User: The target is a response regulator receiver domain-containing protein from Sphingomonadaceae: MRRTIADLTVSRFPAFEEHRLQRSHLIAVVDDDAGMCDAIAELLEVLEFDSDQFSSAEAFLSALAERSFDCLISDIRMPGMDGLELGWRTAILVPEMPVIFVSSMDNEQVRRKASRLGAVAFLRKPIDVDQLQLQVERALRRTHPSTGC

The starting design is a 70-residue minibinder: DEDEDAARERQRRKLLRFFQKSLDFLVYGGQSEGRRAAWRRKRPIMKDMLRRFNEERRRREEERRRREQQ

The two are predicted to dock like this:
């Protein structure tokens, strides 16, 4: 037997569970700009969040077929499928996964579309690390309506 | 000790903002070879400092929690 009841009991120590919860969250970062993807991933790492990077919405959707993510951070303007279309698709495919959009422009129409998709936040570039931390922590704590338990 | 924890958290936040500004300088200021090389040298140092701040914060929270339970 590789696991015993004692092993399960040890895993309930508060310190162990706090570290696990903080380090087990996986965030998807989608941006066609490799420099921006790297920058967001660097910020997430020092905030103690794990991340995977995707250079397109299509690459992310392919990965979503194989893996789960706790939060999506997506640029809006991208070649091919843009971020709003990606958000629409993920709201259907994984309605419990929170979405944060990033954009270099403040566009009211885009903000309204993001809000209607249920995005939890809209961050302007350059990304403020304090706002990124706040919105990611909020996203990871939010629950969808109780009917989805 | 709570004042000490607050001071350490303020230091951590300042380092986070410096880390972010260094990234912004690289990403938005034109990615010259000089900027990339400087970033490569500073990155591991700043990330190690931030990791140590985070470890210290977690250790102090655990100690405080245990003392409050006594």
């Amino acid at each position: 037997m590789r696991r015993t009841i004692a092993d399960l009991t040890v895993s309930r120590f508060p310190a162990f569970e706090e570290h696990r919860l903080q380090r087990s969250h996986l965030i998807a970062v989608v941006d066609d700009d490799a420099g921006m993807c790297d920058a967001i991933a660097e910020l997430l790492e020092v905030l103690e969040f794990d991340s995977d990077q995707f250079s397109s919405a299509e690459a992310f959707l392919s990965a979503l077929a194989e893996r789960s993510f706790d939060c999506l951070i997506s640029d809006i303007r991208m070649p091919g499928m843009d971020g709003l279309e990606l958000g629409w698709r993920t709201a259907i495919l994984v309605p419990e996964m929170p979405v944060i959009f990033v954009s270099s422009m403040d566009n009211e129409q885009v903000r309204r579309k993001a809000s209607r998709l249920g995005a939890v936040a809209f961050l302007r570039k350059p990304i403020d690390v304090d706002q990124l931390q706040l919105q990611v922590e909020r996203a990871l704590r939010r629950t969808h309506p109780s009917t989805g338990c | 000790d709570e004042d000490e924890d607050a001071a350490r958290e303020r230091q951590r936040r300042k380092l986070l903002r410096f880390f972010q500004k260094s990234l912004d300088f690289l990403v938005y200021g034109g990615q010259s070879e000089g900027r990339r090389a400087a970033w490569r040298r500073k990155r591991p140092i700043m990330k190690d400092m931030l990791r140590r701040f985070n470890e210290e914060r977690r250790r102090r929270e655990e100690e405080r929690r245990r003392r409050e339970q006594q």

How does it sit?

Expert: All structures and binding effects described here are computed predictions, not laboratory measurements. The binder's first helix lays L16, F19, Q20 and L23 across a hydrophobic patch around target L43, V46 and V129, while R13 and R17 pair with target D130. Its second helix presents R43, K47, R57 and R58 to the target's acidic E42, E45 and E48.

User: What do the binder changes R13Q, Q20V, R58E and R65K do?

Expert: R13 and R58 form salt bridges with target D130 and E48, Q20 hydrogen-bonds to the target's V129 backbone, and R65 grazes target E18. The variant is predicted to bind far more weakly, with no reliable placement. Valine cannot make that hydrogen bond, and E58 may repel target E48.

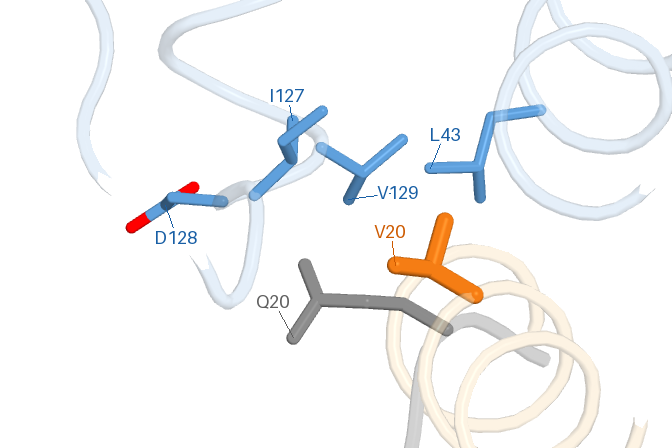
Q20V overlaid on the earlier pose near target L43 and V129, with the old side chain gray, the new one orange and target residues blue. These views use one predicted model apiece and draw its polar contacts as dashes; the text goes by what most predictions agree on, which may be fewer bonds.

User: What about R17A, Q20Y, R43Y and K47R?

Expert: R17 pairs with target D130, Q20 lies against target L43 and V129, and R43 and K47 pair with target E42. The modelled interaction gets much weaker, and no clear pose emerges. Lost salt bridges and crowding at position 20 are plausible causes.

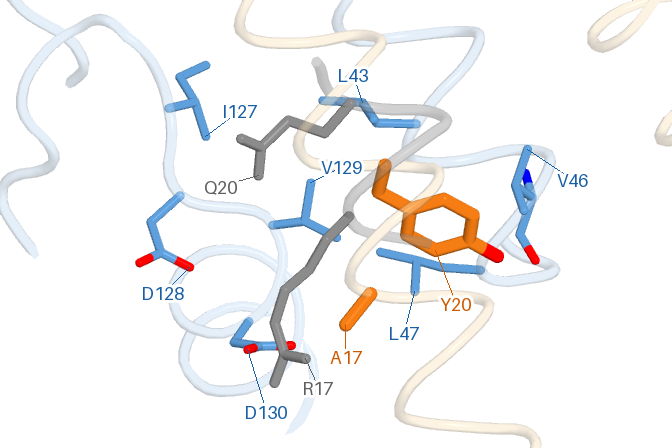
Q20Y and R17A near target L43, V129 and D130.

User: And R17H with Q20T?

Expert: These replace the partners of target D130 and the V129 backbone. The pair is predicted to be strongly deleterious. H17 hydrogen-bonds to target D130 without a salt bridge, and T20 touches target L43 and V129 without the backbone bond. Both side chains may be too short to do the original jobs.

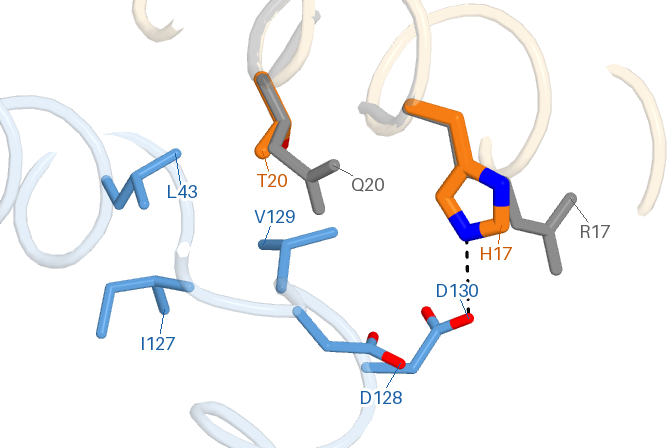
Q20T and R17H near target L43, V129 and D130.

User: How do F19L, Y28T, W39K and R65T fare?

Expert: F19 covers target E42, L43 and V46, Y28 meets target M36 and P126, W39 rests on target E42, and R65 is peripheral. Predicted binding is weaker. L19 keeps the same partners, but T28, K39 and T65 make no lasting contact. The binder shifts, gaining salt bridges to target E48 while R17 loses target D130. The aromatic rings may help hold it in register.

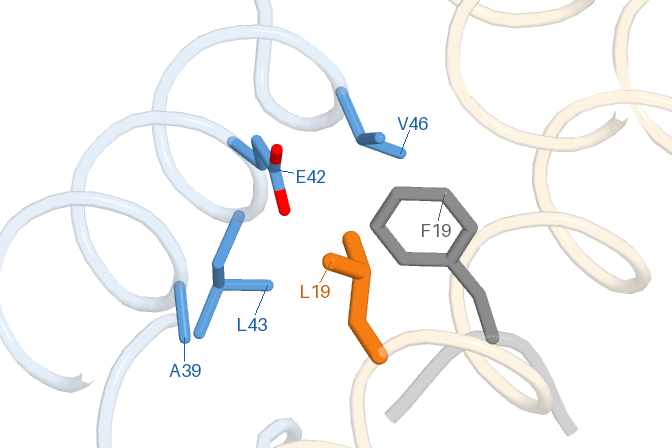
F19L near target E42, L43 and V46.

User: What about R17Y, F19W, L50I and R65F?

Expert: R17 pairs with target D130, F19 and L50 touch target V46, and R65 skims target E18. This is predicted to be highly deleterious, leaving the pose uncertain. Losing R17's charge or enlarging F19 could be responsible.

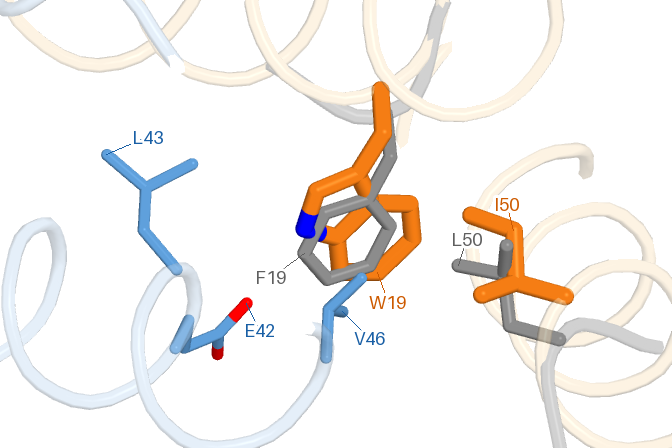
F19W and L50I near target E42, L43 and V46.

User: And L16F, Q20F, R58K and E62M?

Expert: L16 and Q20 both touch target V129, R58 pairs with target E48, and E62 has no regular partner. The modelled interaction gets far weaker, without a dependable pose. Two new rings probably crowd the central patch.

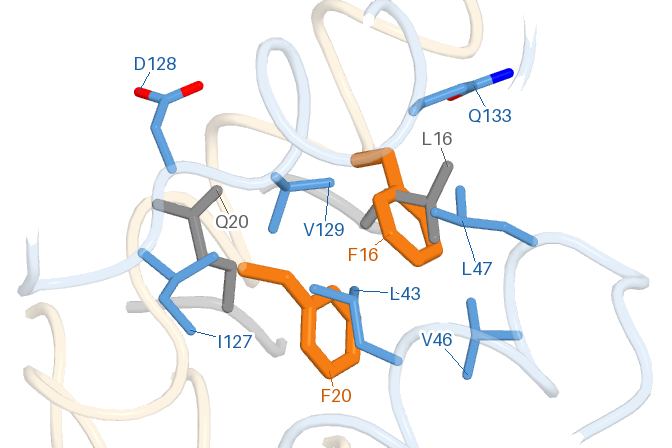
L16F and Q20F near target L43, V46 and V129.

User: What happens with L16I, Q20F, Y28F and R58M?

Expert: L16 and Q20 sit on the central patch, Y28 on target M36 and P126, and R58 beside target E48. The variant is predicted to bind much more weakly and cannot be placed reliably. Losing the amide at position 20 is a recurring suspect, though it never changes alone.

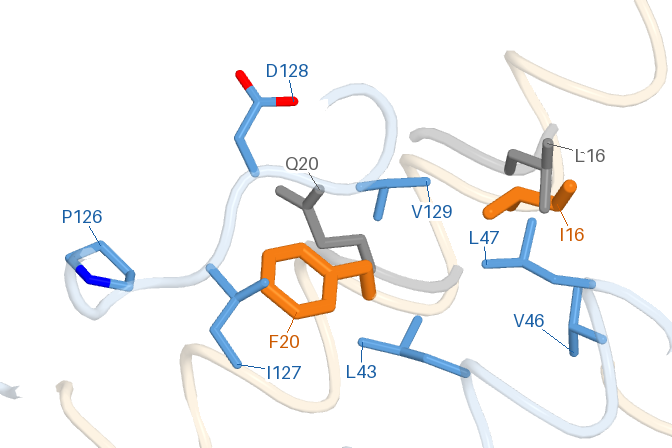
Q20F and L16I near target L43, V46 and V129.

User: What about E4R and R51D?

Expert: Neither original residue consistently touches the target. The pair is predicted to be beneficial and becomes the baseline. The new residues also stay clear, while R43 gains a salt bridge to target E45 and K47 loses one to target E42. These contacts do not explain the gain.

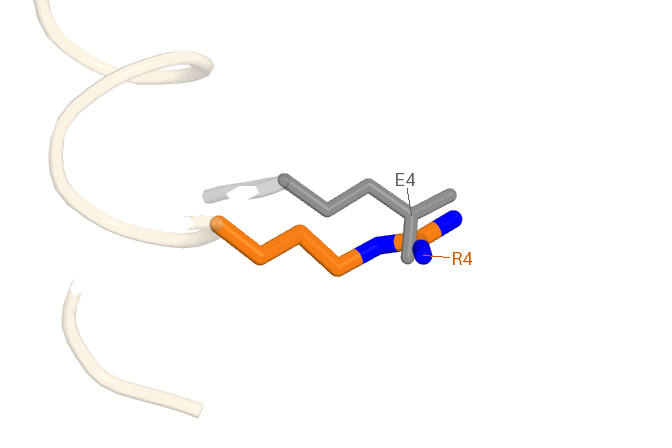
E4R, with no target residue close enough to draw.

User: And R12F, Q20N, D24M and Q69E on that baseline?

Expert: R12 grazes target L47 and Q133, Q20 bonds to the target's V129 backbone, D24 brushes target P126, and Q69 is unengaged. The variant is predicted to bind more tightly, so all four changes join the baseline.

F12 rests on target V46, N20 hydrogen-bonds to the backbones of target I127 and V129, and M24 nestles against target M36, P126 and I127. E69 lies near the like-charged target E17, and some contacts lapse, including L16 with target L47. The shorter amide may fit the target's loop better while the nonpolar residues extend the buried surface, but no single change can be credited.

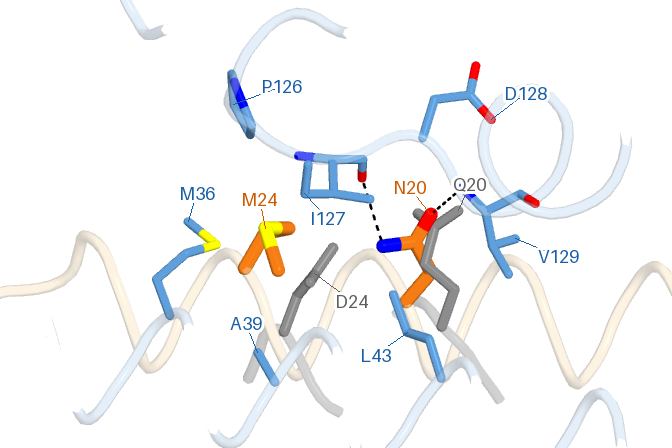
Q20N and D24M near target M36, P126, I127 and V129.

User: What do R17H and P44D do?

Expert: R17 pairs with target D130, while P44, in the second helix, has no target partner. The modelled interaction gets much weaker, with no settled pose. Mostly uncharged histidine is probably a poor substitute for arginine, though replacing proline could also reshape the helix.

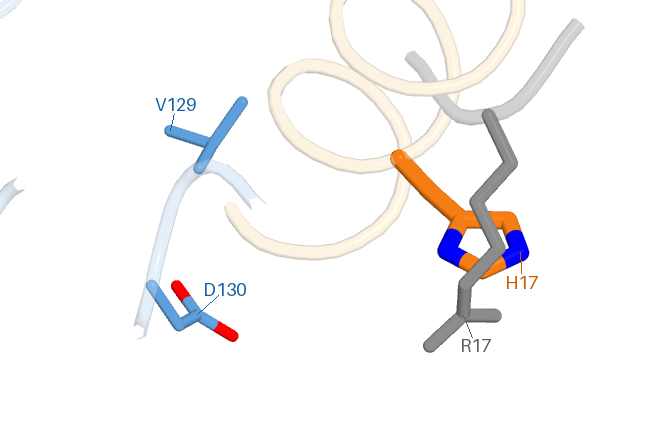
R17H near target V129 and D130.

User: How about R13Y, L16I, L23R and Y28E?

Expert: R13 engages target D130 and Q133, L16 touches target V46 and V129, L23 covers target A39, E42 and L43, and Y28 meets target M36 and P126. The set is predicted to be severely deleterious, and its pose is unresolved. It likely forces charges onto nonpolar surface while removing a salt bridge.

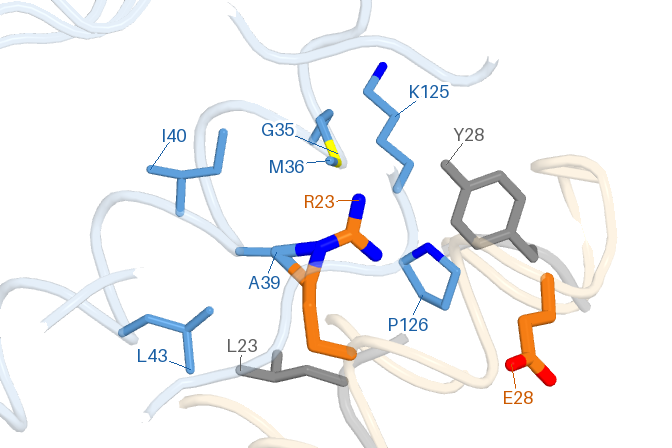
L23R and Y28E near target M36, A39, L43 and P126.

User: And F18Q, M49Q, R60L and R65A?

Expert: Only R65 has a regular partner, pairing with target E18 in this baseline. The variant is predicted to be neutral and is not kept. None of the new residues engages the target, suggesting that this outlying salt bridge is dispensable.

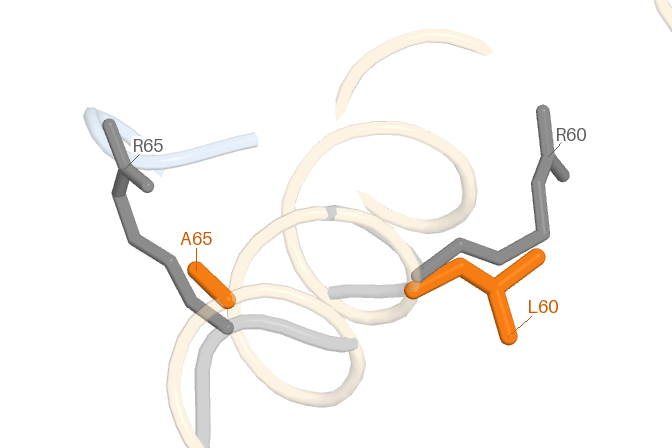
R65A and R60L, with the old binder overlaid on the new pose and no target residue near enough to draw.

User: What about R13W, R17Y, R57F and R65K?

Expert: R13 and R17 pair with target D130, R57 with target E48, and R65 with target E18. Predicted binding is far weaker, with no trustworthy placement. Aromatic rings presumably cannot replace the charge pairing at target D130 and E48.

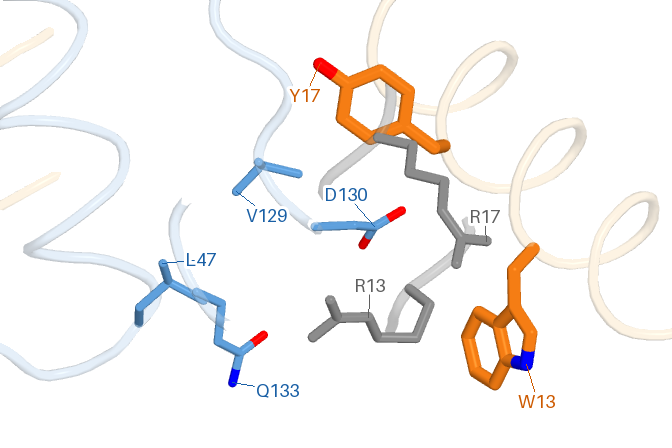
R13W and R17Y overlaid on the earlier pose near target D130 and Q133.

User: And L16G, L23M, R58M and E69D?

Expert: L16 and L23 cover the hydrophobic patch, R58 pairs with target E48, and E69 lies near target E17. The modelled interaction gets much weaker, and the pose is unclear. Glycine removes a packing side chain and may loosen the helix, while M58 cannot form a salt bridge.

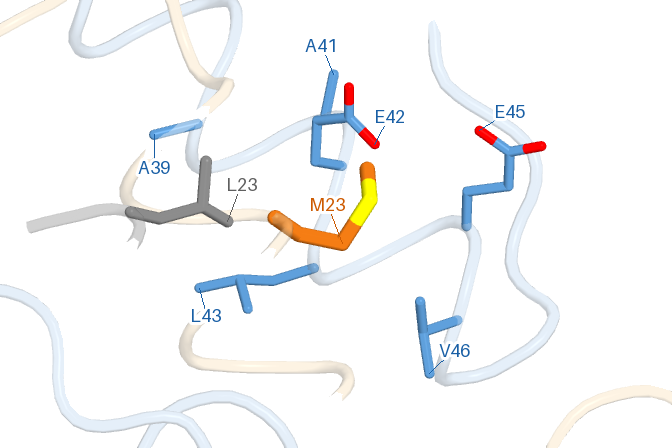
L23M overlaid on the earlier pose near target A39, E42 and L43.

User: What do K21D and S22V do?

Expert: Both positions lie in the first helix without lasting target contacts. The pair is predicted to be neutral, so the baseline stands. The replacements also stay off the target, which probably explains the tolerance, although L23 loses touch with target E42.

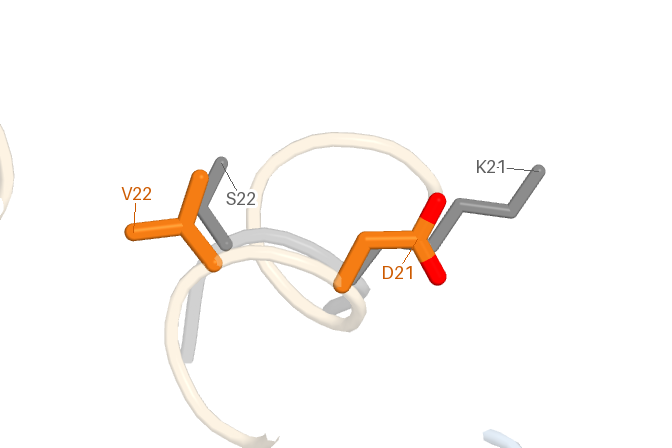
K21D and S22V, with no target residue within drawing range.

User: How about F19L with R43N?

Expert: F19 rests on target L43 and V46, and R43 pairs with target E42. The variant is predicted to bind far more weakly and has no convincing pose. Reduced hydrophobic coverage and the missing charge could both contribute.

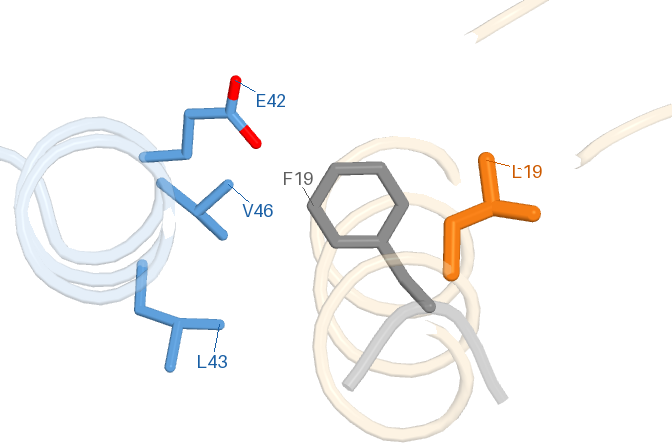
F19L beside target E42, L43 and V46.

User: And F12H, L16I, R43I and N54K?

Expert: F12 and L16 touch target V46, N54 bonds to its backbone, and R43 pairs with target E42. The set is predicted to be deleterious. H12 and I43 disengage, I16 keeps its contacts, and K54 bonds to the target's E45 backbone instead. Binder K47 gains target E42 but leaves V46, so thinner coverage of that valine may explain the loss.

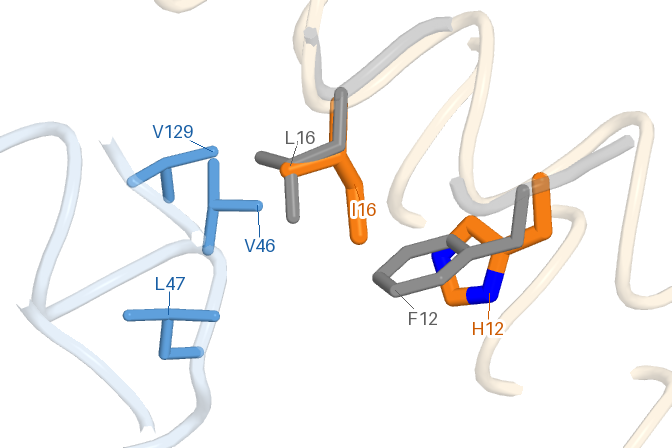
L16I and F12H near target V46, L47 and V129.

User: Which design comes out best?

Expert: The predictions favor the one carrying E4R, R12F, Q20N, D24M, R51D and Q69E: DEDRDAARERQFRKLLRFFNKSLMFLVYGGQSEGRRAAWRRKRPIMKDMLDRFNEERRRREEERRRREEQ

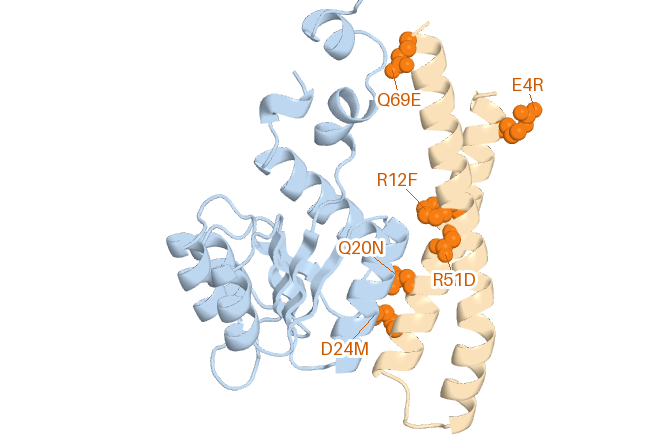
The whole final complex, with the target pale blue, the binder pale orange and side chains that differ from the start as orange spheres.

User: What does this target want from a binder?

Expert: Because the changes come in groups, individual preferences are inferences. The predictions favor a nonpolar face, with binder F12, L16, F19, L23 and L50 over target L43, V46 and V129, extended by binder M24, V27 and Y28 around target M36. Binder position 20 appears to need an amide that bonds to the target's backbone, as asparagine does at I127 and V129.

Around that face, they favor positive charges: R13 and R17 for target D130, R43 and K47 for target E42 and E45, and R57 and R58 for target E48. They argue against removing those charges, placing rings or beta-branched residues at position 20, shrinking F19, or adding charge at 23 and 28. Binder positions 18, 21, 22, 49, 60 and 65 appear freer to vary.